# Nanobody mutations at a helical site on a Sutterellaceae transcriptional regulator

The site on this transcriptional regulator from Sutterellaceae mixes nonpolar and charged chemistry. Phenylalanine, isoleucine, alanine and cysteine lie among lysine, arginine and glutamate, so a binder has to cover greasy surface without stripping water from charges that it leaves unpaired.

Target sequence: MKNLSFLAVCNFFGSQRKTAEILNCSPAFVGHVVHGRRPIPVRWAPIIERASCGKFKCEELIPNFPWGVVRTAKVDS

Starting nanobody (VHH) sequence: EVQLVESGGGLVQPGGSLRLSCAASGYTDSILYTGWYRQAPGKGREFVAAIRIDGETKYADSVKGRFTISRDNSKNTVYLQMNSLRAEDTAVYYCAALAVLRGLRDYWGQGTQVTVSS

Predicted starting complex, target first:
Amino acid sequence: MKNLSFLAVCNFFGSQRKTAEILNCSPAFVGHVVHGRRPIPVRWAPIIERASCGKFKCEELIPNFPWGVVRTAKVDS
Amino acid sequence: EVQLVESGGGLVQPGGSLRLSCAASGYTDSILYTGWYRQAPGKGREFVAAIRIDGETKYADSVKGRFTISRDNSKNTVYLQMNSLRAEDTAVYYCAALAVLRGLRDYWGQGTQVTVSS
């Protein structure tokens, strides 16, 4: 069963190979996630959101993770 | 590498307009998006506007309706059209790009001064 949300990410970046470069992982691993053999790793979601300038959101990619905690983390002071 | 050069800053009266340019060179095909940020004296750098590789745009609420970001791919140049300028728009404006060059890398221009004063 394909992960259509992640396939849309790969198409936005241009290819699975380009997506692997952005995520600093193997193209084979990207292919496994596209085909539903592995889940989207949690660490990928912020990278995808940043690299897409907000087109894909963490909450959309991995809806069952508490992103509210991550988003309220602050570095000033 | 990617190099960014801003131009078009200057002194303008309130209500006036300026157009900033950000010319990119080097590995420009690796750019995922280009944006404008600004920093007023004594304040942190704040997001102004961005344009993604798919051409969609994003704006800070404070500039929405007054500023327009656009891109000319034939010139590798991103523009920021600033209309209805106000004193609070006074800042150094920076062009920045996020690119994929052996990982995600940020590139910044040197900045161009925009001053809105009578």

Every statement about binding here rests on prediction, with structures and outcomes alike computed rather than measured. Residues are numbered sequentially along each chain, without an antibody numbering scheme. Each candidate is the best design so far with one mutation in the nanobody.

## 1. K58N

Binder K58, in CDR2, only grazes target C53. With asparagine in its place, the candidate ranks far lower than the starting design. No reliable binding pose emerges, and the faint original contact does not explain so large a drop.

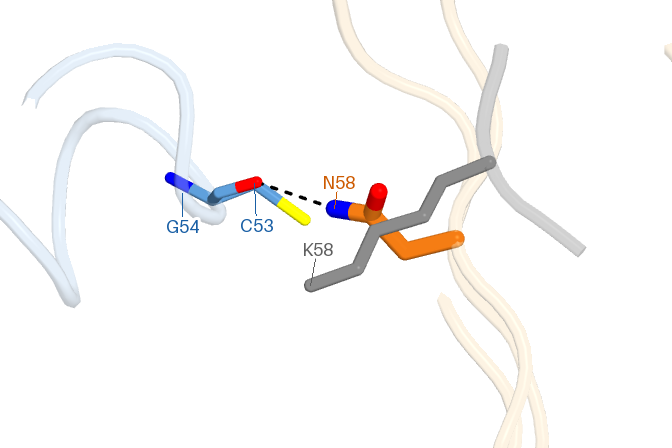
K58N near target C53 and G54, with the old side chain in gray, the new one in orange and target residues in blue. Throughout, dashed lines are the polar contacts of just the one model drawn; the text follows the consensus of the predictions, so the two can differ.

## 2. R52S

Serine replaces R52 of CDR2, which hydrogen-bonds to the backbone of target C53 and lies against target C53 and K55. The predicted effect is strongly negative, and the binder's placement becomes uncertain. Serine is probably too short to reach this target loop or cover it as arginine does.

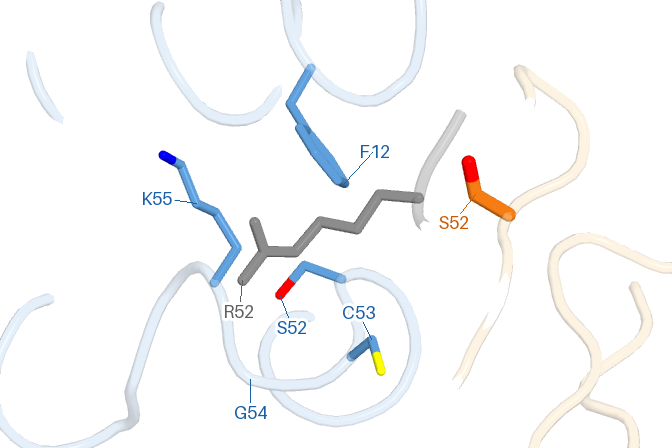
R52S with target F12, S52, C53, G54 and K55.

## 3. E56L

Binder E56, also in CDR2, has no lasting contact with the target. Changing it to leucine gives a candidate that ranks lower, with no well-defined complex. One possible reason is that a nonpolar group suits the neighborhood of target K55 less well than an acid does.

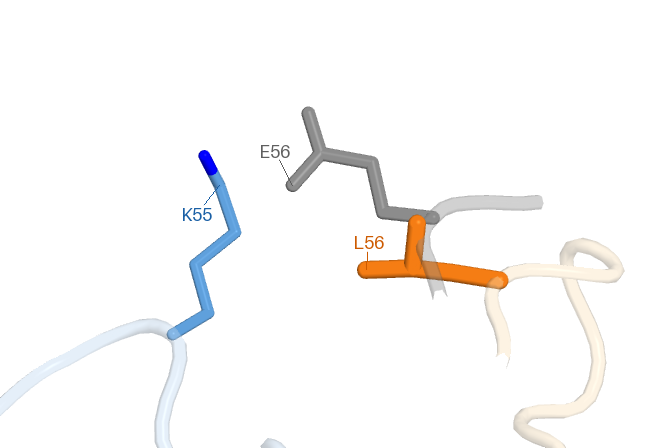
E56L beside target K55.

## 4. L104W

In CDR3, L104 rests against target A51 and is mutated to tryptophan. This candidate ranks far lower and cannot be placed on the target with confidence. The large indole ring may not fit the space that leucine occupies against the helix.

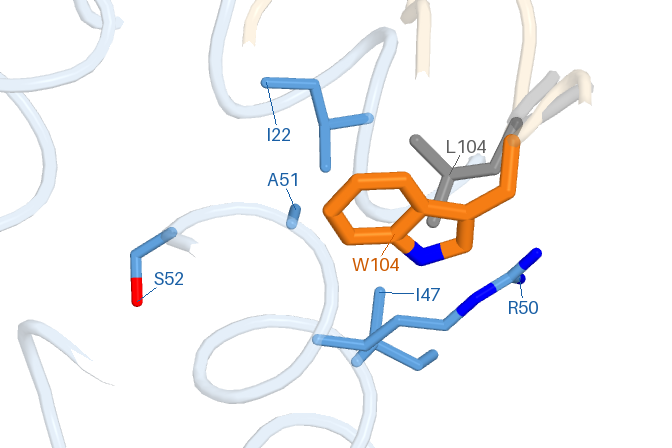
L104W laid onto the earlier design's pose, with target I22, I47, R50, A51 and S52.

## 5. E56D

Aspartate shortens binder E56, which lacks a steady target partner, by one methylene while keeping its charge. The predicted effect is large and positive, and this candidate becomes the best design so far. D56 forms a salt bridge with target K55. The shorter, less flexible side chain probably holds its carboxylate where the lysine can meet it, a pairing that leucine cannot offer.

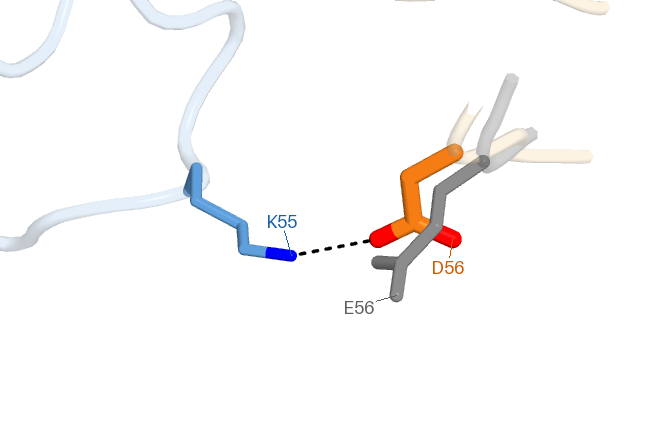
E56D beside target K55.

## 6. L104F

In the design carrying D56, binder L104 lies against target R50 and A51. Phenylalanine at this position has a strongly negative predicted effect and leaves the pose unresolved. Together with the tryptophan result, this suggests that the surface accepts a branched aliphatic side chain more readily than a rigid aromatic ring.

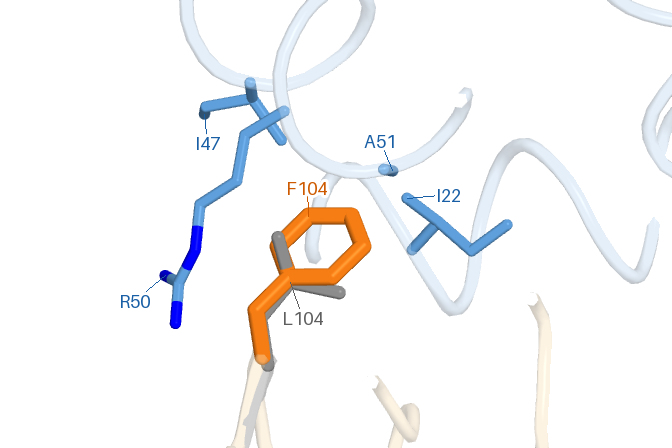
L104F laid onto the earlier design's pose, with target I22, I47, R50 and A51.

## 7. L32Y

L32 of CDR1 makes nonpolar contact with target I22 and A51. The tyrosine candidate ranks far lower than the best design so far, and no dependable pose is found. Tyrosine may crowd this patch or push its hydroxyl into surroundings with no polar partner.

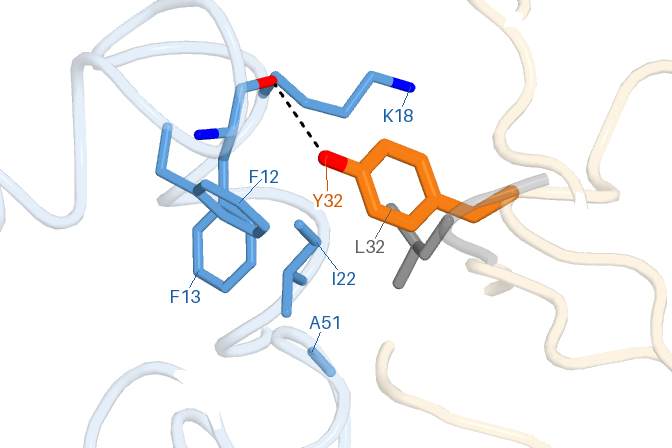
L32Y among target F12, F13, K18, I22 and A51.

## 8. I53F

Phenylalanine replaces CDR2 residue I53, which sits against target F12. The predicted effect is negative and large.

The new ring still meets target F12. Elsewhere, binder G103 gains a backbone-to-backbone hydrogen bond with target E21, and binder L104 reaches target I47. However, binder L32 loses target I22, binder Y33 loses target A51, and binder R52 gives up its hydrogen bond to the backbone of target C53. The bulkier residue appears to shift the interface, trading useful contacts for less valuable ones.

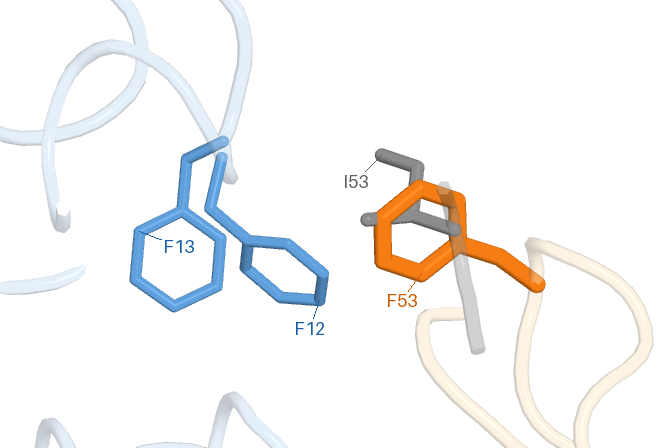
I53F next to target F12 and F13.

## 9. D54E

Binder D54, in CDR2, touches target F12 and forms a salt bridge with target K55. Lengthened to glutamate, it yields a candidate that ranks far lower and has no trustworthy pose. Since the charge is unchanged, the extra length or flexibility is the likely cause.

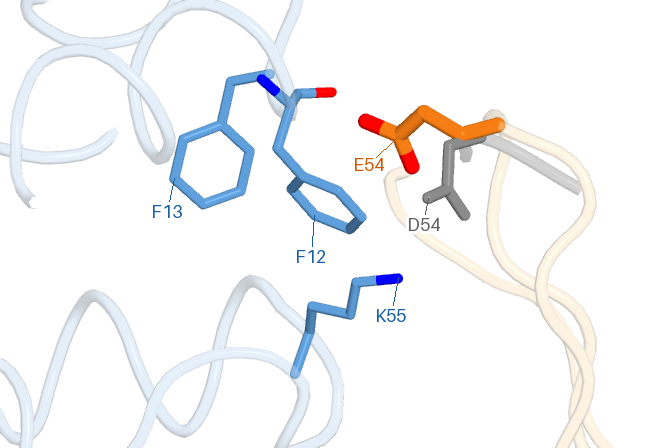
D54E laid onto the earlier design's pose, with target F12, F13 and K55.

## 10. D106W

Tryptophan replaces D106 of CDR3, the salt-bridge partner of target R50. The candidate ranks far lower. The nanobody adopts a different pose, with W106 against target V75, outside the original site. Losing the charge pair, adding a bulky ring, or both may undermine the original arrangement.

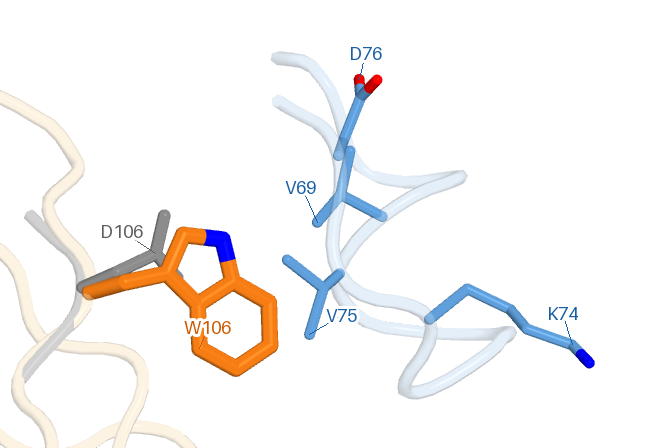
D106W with the old binder laid onto the new pose, near target V69, K74, V75 and D76.

## 11. Y33D

In the best design so far, Y33 of CDR1 covers target A51 and C53. Aspartate here has a strongly negative predicted effect, and the model settles on no clear complex. The mutation probably removes useful ring packing while putting a charge against a largely nonpolar spot.

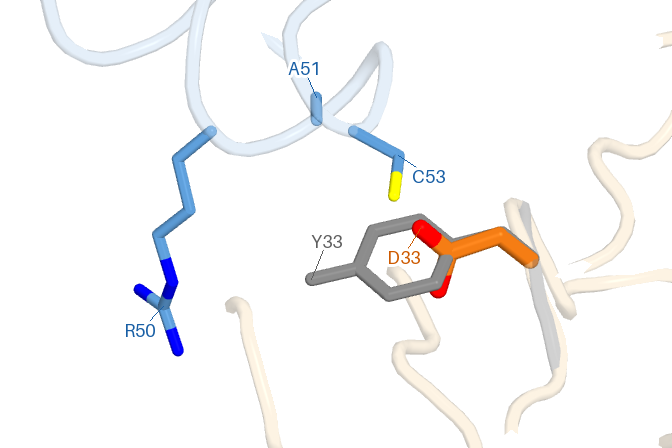
Y33D laid onto the earlier design's pose, with target R50, A51 and C53.

## 12. D29S

CDR1 residue D29, which just brushes target K18, becomes serine. The ranking is essentially unchanged, and the mutation is not carried forward. Serine makes the same marginal contact, suggesting that the acid contributes little at this edge of the interface.

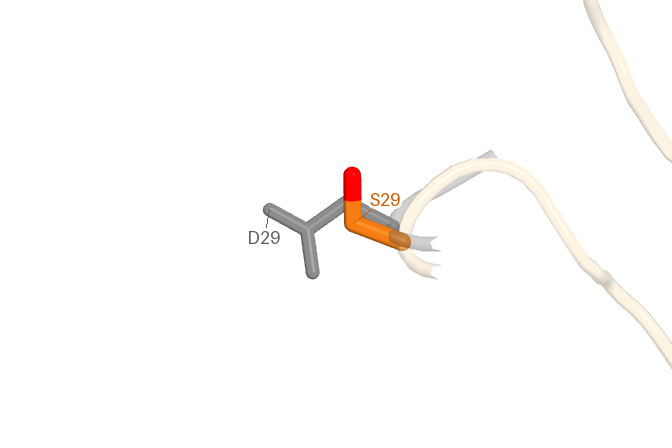
D29S, with no target residue close enough to be drawn.

## 13. Y33H

Histidine replaces binder Y33, whose ring lies on target A51 and C53. This candidate ranks higher and becomes the best design so far, carrying both E56D and Y33H.

H33 keeps the contact with target C53 and hydrogen-bonds to the backbone of target R50, as tyrosine does in the starting design. Binder D54 meanwhile loses its salt bridge with target K55. A compact polar ring may combine packing and hydrogen bonding better than tyrosine does here, while avoiding the full charge of aspartate.

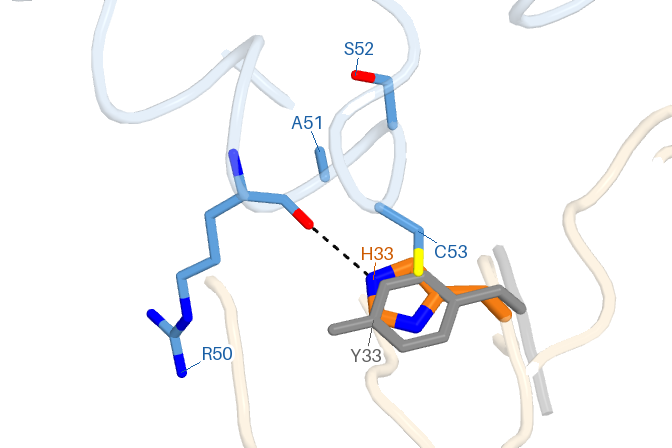
Y33H with target R50, A51, S52 and C53.

## 14. R52Y

Binder R52 now lies against target F12, C53 and K55 and hydrogen-bonds to the backbone of target S52 and C53. When tyrosine takes its place, the predicted effect is strongly negative, with no convincing pose. As neither serine nor tyrosine can substitute, the position probably depends on arginine's flexible reach and hydrogen-bond donors.

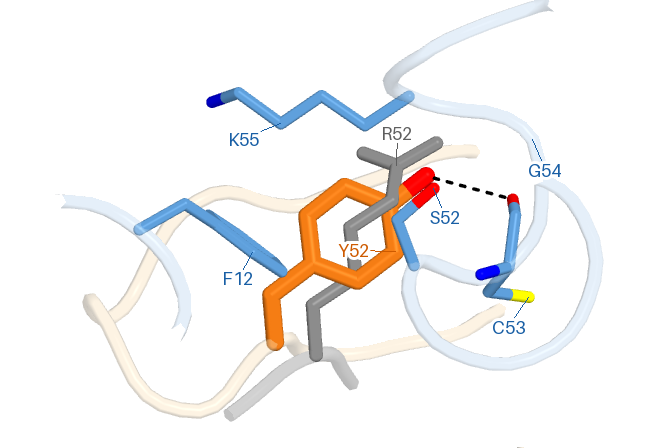
R52Y with target F12, S52, C53, G54 and K55.

## 15. L98W

L98 of CDR3 leans on target R50 and is mutated to tryptophan. The result ranks far lower. W98 still contacts target R50, binder L32 gains target F13, and binder D54 pairs again with target K55, but the salt bridge between binder D106 and target R50 disappears. The indole may disturb that pair at a cost that the new contacts do not repay.

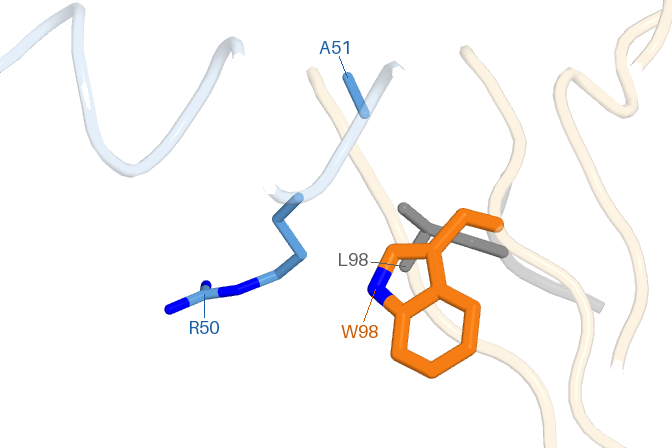
L98W near target R50 and A51.

## 16. L98I

Isoleucine keeps the size of binder L98, which rests on target R50, but branches closer to the backbone. The predicted effect is negative. I98 only skims target R50, although binder L104 gains contact with target I47. Leucine's shape seems to reach the arginine better than isoleucine's, without the disruptive bulk of tryptophan.

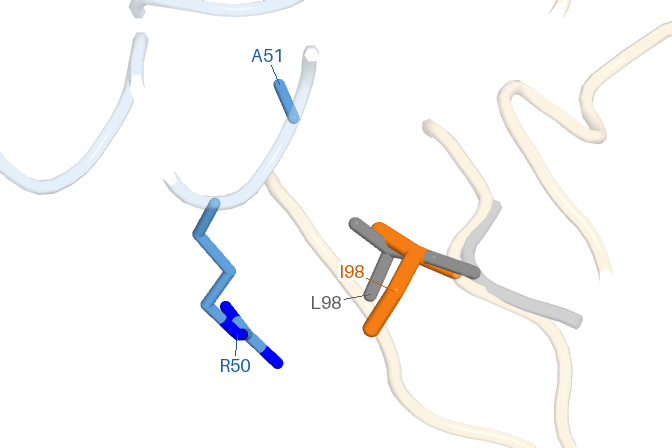
L98I near target R50 and A51.

## 17. D54E

With H33 in the binder, its D54 touches target F12 but no longer pairs with target K55. Glutamate in this setting again ranks far lower. E54 keeps the contact with target F12 and restores the salt bridge with target K55, so the contacts do not explain the drop.

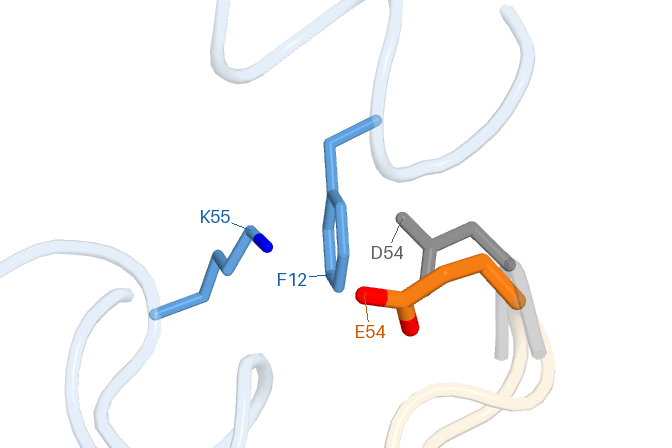
D54E with target F12 and K55.

## The best design and what the target favors

The best design overall carries Y33H and E56D. It ranks far higher than the starting design, and its interface is predicted with confidence.

Final sequence: EVQLVESGGGLVQPGGSLRLSCAASGYTDSILHTGWYRQAPGKGREFVAAIRIDGDTKYADSVKGRFTISRDNSKNTVYLQMNSLRAEDTAVYYCAALAVLRGLRDYWGQGTQVTVSS

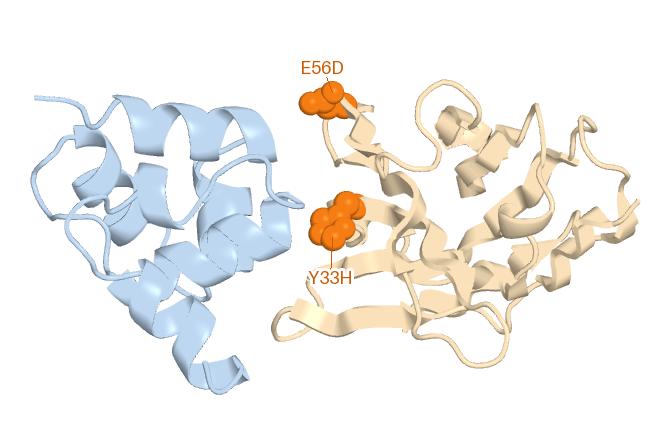
The whole final complex, with the target in pale blue, the binder in pale orange and the side chains changed by Y33H and E56D as orange spheres.

The predictions favor a binder that engages the target's backbone from R50 to C53 and pairs acids with the basic residues at either end. Histidine at binder position 33 and arginine at 52 supply the hydrogen bonds to that backbone. Aspartate at binder position 56 meets target K55, and aspartate at 106 meets target R50. The short acid is also preferred at binder position 54, even when glutamate can form a salt bridge.

For nonpolar contact, the predictions favor medium-sized aliphatic side chains: binder L32 on target I22 and A51, binder I53 on target F12, and binder L98 and L104 around target R50. Binder V100 covers target E21 and I22 but is untested. Binder position 29 accepts serine, whereas K58 is favored over asparagine despite its slight contact.

The changes predicted to weaken binding, and so best avoided, include aromatic rings at binder positions 32, 53, 98 and 104, an acid at 33, and replacement of binder R52 or D106. In these models, shape and the placement of polar groups appear to matter more than added bulk.